Nanobody recognition of a helix and strand surface on a DUF5751 protein

The surface that the nanobody covered on its target, a DUF5751 domain-containing protein from Sulfolobaceae, consisted of an exposed helix face and the edge of a neighbouring β-strand. The helix offered hydrophobic side chains among charged ones, and the strand offered backbone groups for hydrogen bonding. All structures and binding effects described here came from computation rather than experiment.

Target sequence: MPYKNILTLISVNNDNFENYFRKIFLDVRSSGSKKTTINVFTEIQYQELVTLIREALLENIDIGYELFLWKKNEVDIFLKNLEKSEVDGLLVYCDDENKVFMSKIVDNLPTAIKRNLIKDFCRKLS

Starting nanobody sequence: QVQLQESGGGLVQPGGSLRLSCAASGFTSDDLFMSWVRQAPGEGREWVSAIEGSSGKTYYADSVKGRFTIARDNVKNTLYLLMDSLKSDDTAVYYCARLVENKERRHIPYIWGQGTQVTVSS

Predicted structure:
């Protein structure tokens, strides 16, 4: 059974996590995927993160999601650990305050992953 | 390795009751959520109920609210689903799922059980 595994990157302020996670799950479903690895760049602990997004997680438990947490100073470690990923889609999310940070991550992704960009919600500058 | 095993399913008449159990073994991490998810034939998985690990706050899908009760026993490391007033629409395989923090501290996987069949028919 072939499923696409979508790599999802997100960095947003704490008050935005619930709305952005709901958007992630809508976009994963629209792509025809039931699997995503969500990499969250944040300074908060995962207990606090899960509390902030609990309703989105529960309503979308049928999607095979995994969460990874990274501090913002851990981008190099994140990039090193992307090796051997079975990723065939890329989703990127950030709010205005995290645009520069996320742009630097995306620019340093392996070319094979960047080719699979489905949607980038960080580059909606006016 | 962490394993979850559901039990307590079976055949029941409409209006009947069942208690599902989910025993966990091998856990050394804190649970963030413990939940029940069901899948009817030919359909996607539907979340049913959850309990938050830290607060103990409970959550129910609208389709089961008032009829189902989630509970846990931390001493036995067991999650329960008490199902009352069962309807034919409740027929499904019921899975126990737990969102756990692993010891690597950055990966938060869902751990799934094997499922237990609940059949509600006259």
């Amino acid at each position: 059974m072939p499923y696409k595994n979508i790599l999802t990157l997100i960095s947003v302020n704490n008050d935005n996590f619930e709305n952005y996670f709901r958007k992630i799950f809508l976009d994963v479903r629209s792509s025809g995927s039931k699997k995503t690895t969500i990499n969250v760049f944040t300074e908060i602990q995962y207990q606090e993160l899960v509390t902030l997004i609990r309703e989105a997680l529960l309503e979308n438990i049928d999607i095979g999601y995994e969460l990874f947490l990274w501090k913002k100073n851990e981008v190099d470690i994140f990039l090193k650990n992307l090796e051997k990923s079975e990723v065939d889609g890329l989703l990127v999310y950030c709010d205005d305050e995290n645009k520069v940070f996320m742009s630097k991550i995306v620019d340093n992704l392996p070319t094979a992953i960047k080719r699979n960009l489905i949607k980038d919600f960080c580059r909606k500058l006016s | 390795q962490v394993q979850l095993q559901e039990s307590g399913g079976g055949l029941v008449q409409p209006g009947g009751s069942l208690r599902l159990s989910c025993a966990a073994s091998g856990f050394t991490s804190d649970d963030l959520f413990m939940s029940w998810v069901r899948q009817a034939p030919g359909e996607g998985r539907e979340w049913v109920s959850a309990i938050e690990g830290s607060s103990g706050k409970t959550y129910y899908a609208d389709s089961v609210k008032g009829r189902f009760t989630i509970a846990r026993d931390n001493v036995k490391n067991t999650l329960y689903l008490l199902m009352d007033s069962l309807k034919s629409d409740d027929t499904a395989v019921y899975y126990c799922a737990r969102l756990v923090e692993n010891k690597e501290r950055r990966h938060i996987p869902y751990i799934w059980g094997q499922g237990t069949q609940v059949t509600v028919s006259s």

Residues were numbered sequentially along each chain, without an antibody numbering scheme. Initially, the binder's CDR3 residues R106 and I108 paired with the backbone of target L69 and L67, while CDR1, CDR2 and framework residues lay against the helix from Q47 to I61. Each step edited the parent sequence, meaning the best design up to that point.

Benchmarked against the parent sequence, the Y59E/L99F/R106F variant ranked lower for predicted binding. In the parent, Y59 in CDR2 hydrogen bonded to target R54, while in CDR3 L99 rested on target V50 and R106 met target L69, W70 and E74. The variant could not be placed reliably on the target, so its contacts were unknown, and no single edit could be blamed.

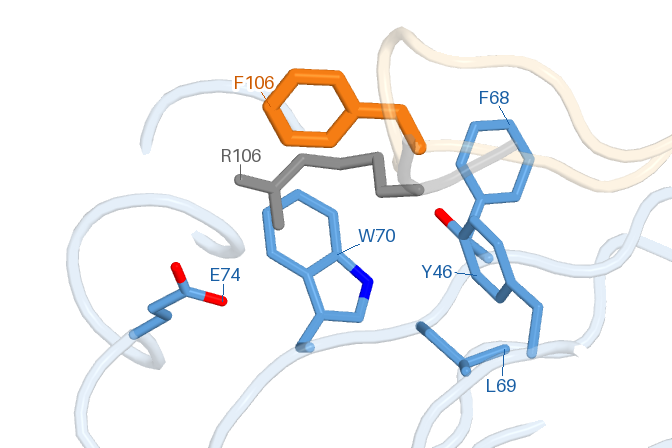
R106F is shown near target L69, W70 and E74, with the old side chain in gray, the new one in orange and target residues in blue. Only one of the repeated predictions is pictured each time, with dashes for its possible hydrogen bonds; a bond that most other predictions lack is treated as absent in the text.

E52M, when placed in the parent sequence, left predicted binding about where it was. This CDR2 glutamate had only grazed target T51 and R54. Methionine settled against R54, but binder F33 lost its contact with that residue, suggesting an exchange with little net benefit. The edit was not kept.

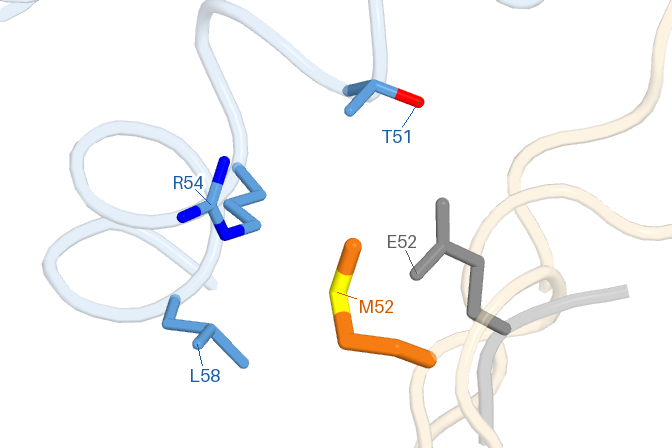
E52M is shown with target T51, R54 and L58.

Predicted affinity after Y110I stood far above that of the parent sequence. The CDR3 tyrosine had contacted target I61 and Y65, and isoleucine retained both while adding G64, in the loop between helix and strand. A compact, branched side chain probably fitted this corner more closely. Binder S35 also reached I61, and binder F33 exchanged target V50 and R54 for L57 and I61. Y110I was carried forward.

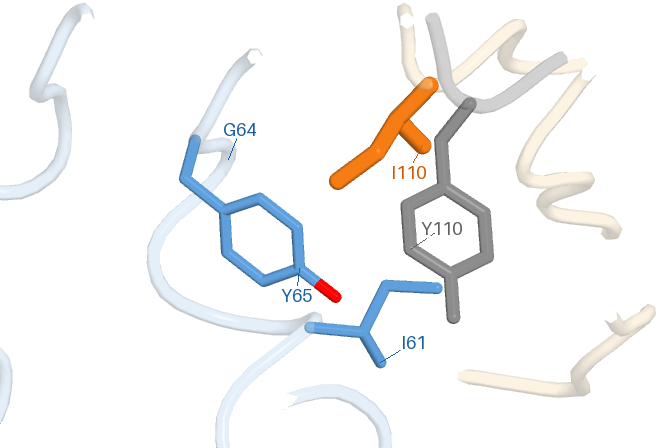
Y110I is shown with target I61, G64 and Y65.

Compared with this new parent sequence, the Y59F variant ranked about equally for modelled binding. Binder Y59 now lay against target L58, and phenylalanine did the same, implying that the ring sufficed for this contact without the hydroxyl. Tyrosine was retained.

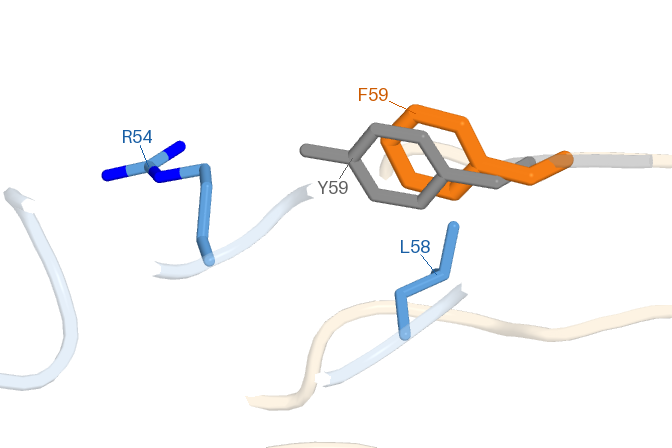
Y59F is shown with target R54 and L58.

A97Y/H107M/P109R, introduced into CDR3, shifted predicted binding very unfavorably. A97 had rested on target I61, whereas tyrosine only brushed R54 and L58. M107 preserved the histidine's contact with target F68, and R109 lay closer to target E66 than proline had. The binder as a whole shifted, and its F33 left target L57, L58 and I61. Crowding by the tyrosine was a possible cause, although the edits were not separated. None was kept.

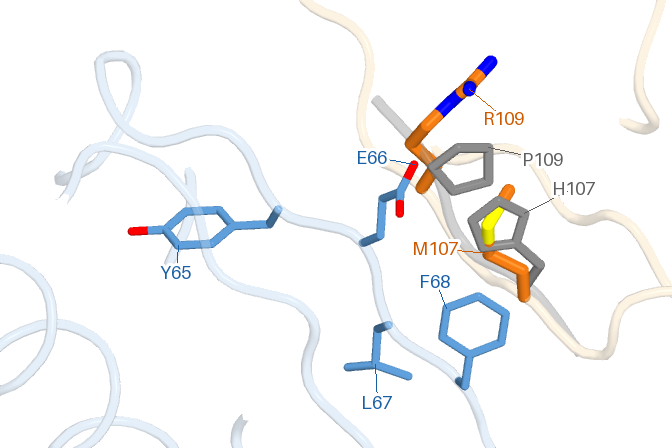
H107M and P109R are shown with target Y65, E66, L67 and F68.

Computed affinity after G53A/K103E/I110N fell far below that of the parent sequence. G53 in CDR2 had made no stable contact, K103 in CDR3 had leaned on target Y46, and I110 had occupied the corner at target I61, G64 and Y65. No dependable bound arrangement emerged, and the variant was discarded. Burying a polar amide in that hydrophobic corner may have been costly, but the charge reversal at position 103 could also have contributed.

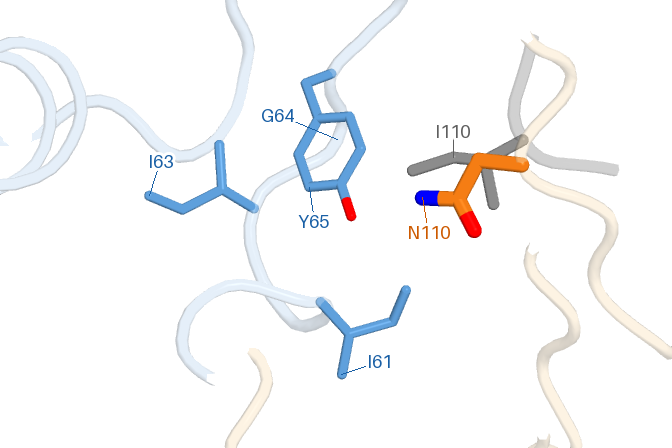
I110N is shown with target I61, I63, G64 and Y65.

Set against the parent sequence, the P109F variant ranked far higher for predicted binding. The CDR3 proline had scarcely reached target E66, and phenylalanine only skimmed Y65 and E66, so direct contact did not explain the gain. Elsewhere, binder L99 gained target L57 and Y65 and binder R106 gained Y46, although F33 lost some helix contacts. Removing proline's backbone constraint may have let the loop settle differently. P109F joined Y110I in the parent sequence.

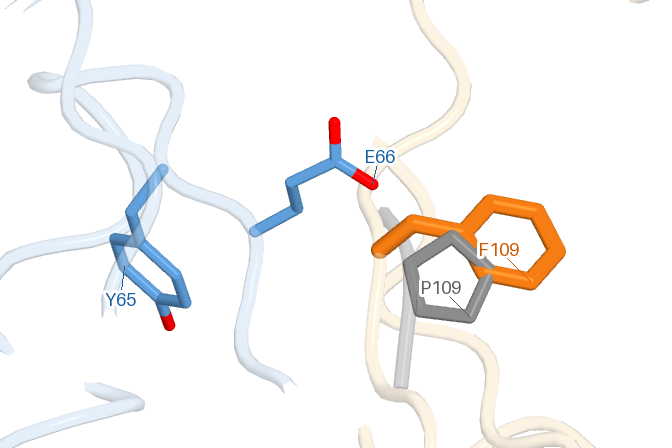
P109F is shown with target Y65 and E66.

L99T, when placed in the parent sequence, sharply weakened modelled binding. Leucine had bridged target L57 and Y65, whereas threonine made only a glancing contact with I61, and framework residue R45 lost its hold on target D62. The shorter, more polar side chain seemed unable to span this hydrophobic patch, and leucine stayed.

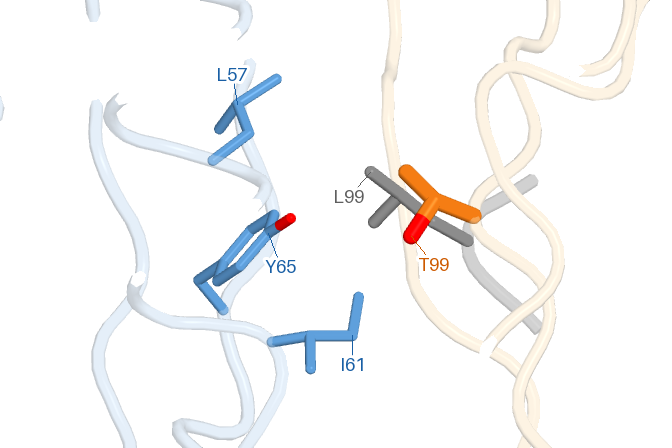
L99T is shown with target L57, I61 and Y65.

Expected affinity after H107G stood far below that of the parent sequence. Histidine had hydrogen bonded to target E66 and lain against F68. Glycine instead made a backbone hydrogen bond to target Y46, while binder E101 and R106 lost contacts with that tyrosine. Removing the side chain probably both uncovered the strand and loosened CDR3. The edit was dropped.

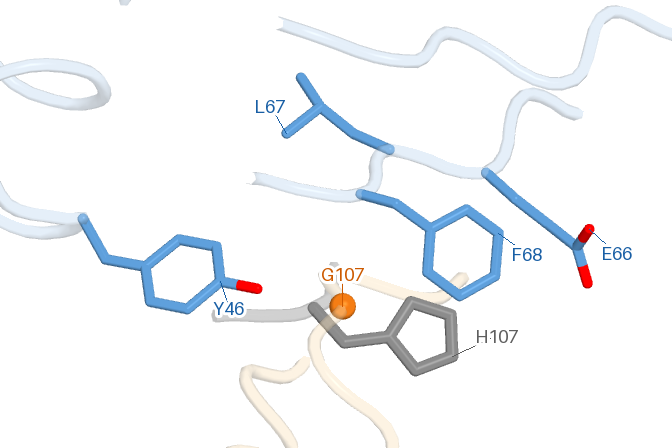
H107G is shown with target Y46, E66, L67 and F68.

Benchmarked against the parent sequence, the A97E variant ranked far lower for predicted binding. Both side chains lay at the margin of target I61, but the edit cost binder S35 its contact with I61, and framework residues V37 and R45 lost contacts with target D62. A larger, charged group was probably hard to accommodate beside hydrophobic I61 and acidic D62. Alanine was retained.

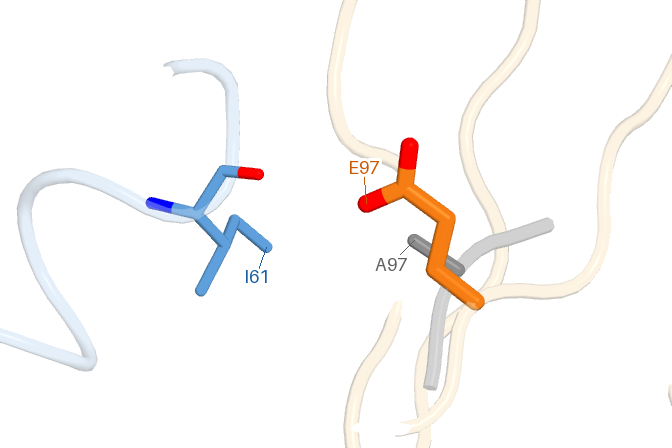
A97E is shown with target I61.

F33Y, introduced into CDR1, left computed binding essentially unchanged. Both rings lay against target R54 and L58, and tyrosine added a hydrogen bond to R54. That bond may have done little more than replace bonds to water. The edit was not adopted.

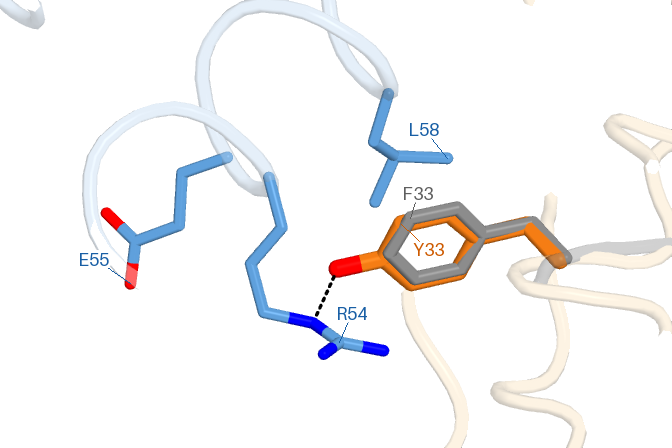
F33Y is shown with target R54, E55 and L58.

Predicted affinity after R106N stood below that of the parent sequence. Asparagine preserved the contacts with target Y46 and L69, including the backbone hydrogen bond to L69, but lost the salt bridge to E74. This step alone could not distinguish the loss of arginine from a cost peculiar to asparagine. The parent was unchanged.

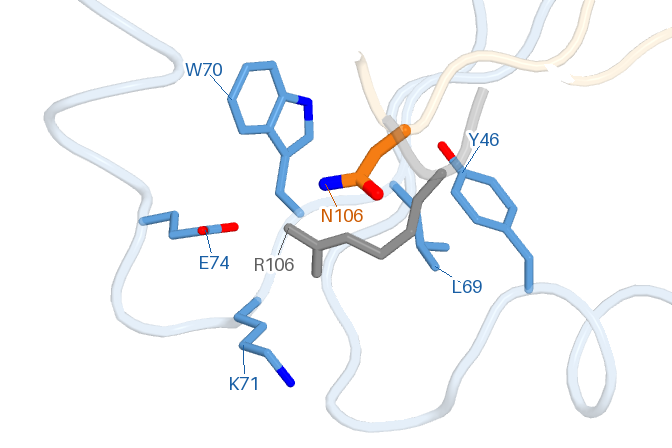
R106N is shown with target Y46, L69 and E74.

Compared with the same parent sequence, the R106A variant ranked about equally for modelled binding. Alanine likewise kept the Y46 and L69 contacts and gave up target E74, so the salt bridge appeared dispensable. The contacts did not explain why asparagine fared worse, although its backbone preferences may have suited the strand pairing less well. Arginine remained in place.

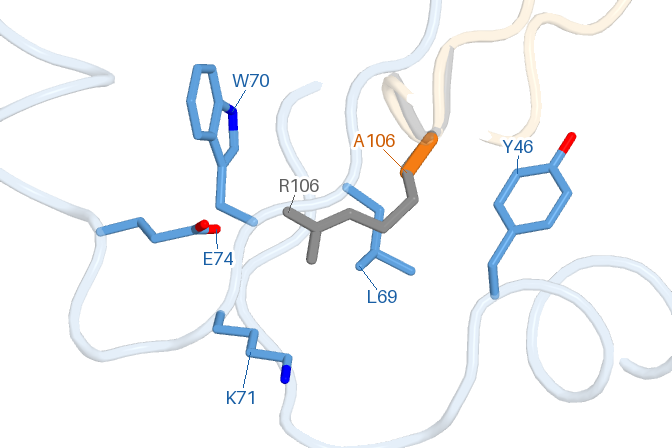
R106A is shown with target Y46, L69 and E74.

D31V/F33V/G53A, when placed in the parent sequence, shifted predicted binding favorably. Positions 31 in CDR1 and 53 in CDR2 made no persistent target contact before or after. F33 had touched target R54 and L58, whereas V33 touched L58 and I61. Binder W47 gained a hydrogen bond to the backbone of target L58 and traded I61 for D62, and binder E52 also reached L58. The smaller valine may have let the helix approach more closely, but no edit was tested alone. All three were carried forward.

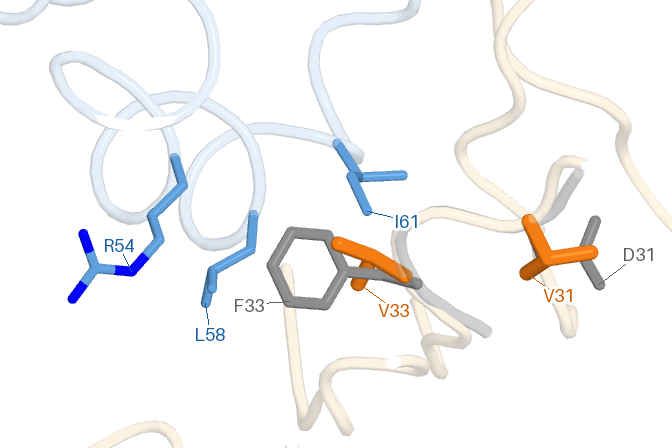
F33V and D31V are shown with target R54, L58 and I61.

Computed affinity after L99F lay far below that of the updated parent sequence. Phenylalanine kept leucine's contacts with target L57 and Y65 and added I61. However, binder V33 lost I61, V37 lost target D62, and R45 lost its hydrogen bond to the backbone of target K34. The ring apparently disturbed its neighbours, which together with L99T suggested a narrow tolerance for size and shape. Leucine was kept.

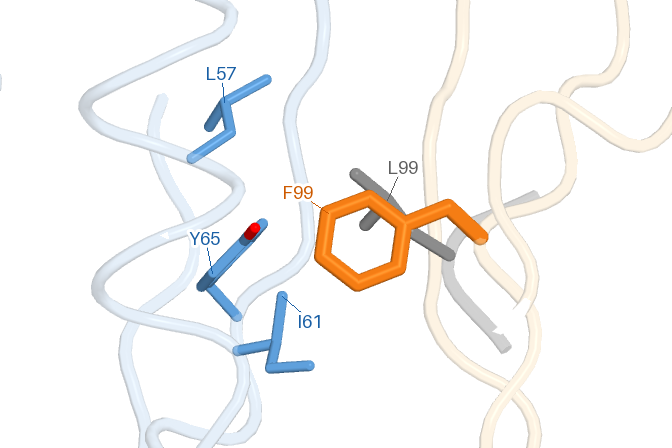
L99F is shown with target L57, I61 and Y65.

Set against the parent sequence, the L32N variant ranked lower for predicted binding. The CDR1 leucine had covered target V50, whereas asparagine hardly reached V50 or R54, and binder E52 shifted its packing from target L58 to R54. The polar amide was probably a poor substitute in this hydrophobic contact, and the edit was rejected.

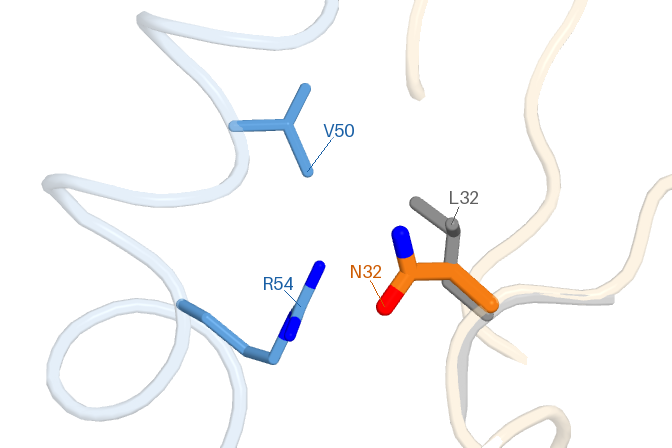
L32N is shown with target V50 and R54.

The best design overall carried D31V/F33V/G53A/P109F/Y110I and ranked far above the starting nanobody for predicted binding.

Final nanobody sequence: QVQLQESGGGLVQPGGSLRLSCAASGFTSDVLVMSWVRQAPGEGREWVSAIEASSGKTYYADSVKGRFTIARDNVKNTLYLLMDSLKSDDTAVYYCARLVENKERRHIFIIWGQGTQVTVSS

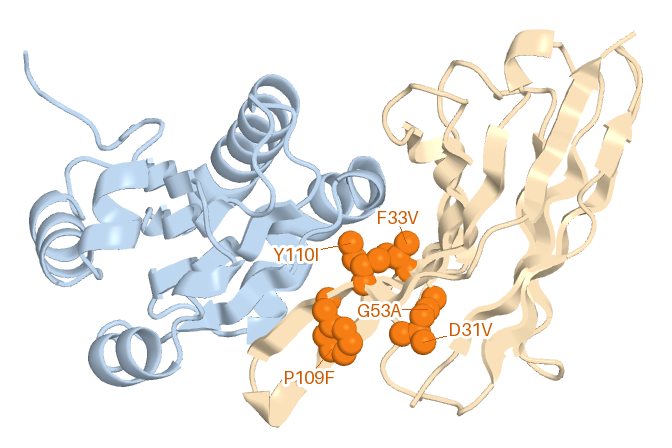
The final complex is shown with the target in pale blue, the binder in pale orange and the side chains that differ from the start as orange spheres.

Taken together, the predictions favored closely fitting aliphatic side chains on the target's hydrophobic surface: binder I110 at target I61, G64 and Y65, L99 across L57 and Y65, and L32 on V50. V33 against target L58 and I61 was favored as part of a combined edit, and framework residues V37, R45, W47 and W112 surrounded the end of the helix. Along the strand, the favored design paired the backbone of binder residues 106 and 108 with target L69 and L67, kept H107 against E66 and F68, and had phenylalanine rather than proline at position 109.

The predictions disfavored threonine or phenylalanine at binder position 99, glycine at 107, asparagine at 32 or 106, and glutamate, and possibly any bulky residue, at 97. An extra hydrogen bond to target R54 and the salt bridge to E74 appeared to add little. In these models, the target chiefly rewarded hydrophobic side chains of suitable size beside a well-supported CDR3 strand.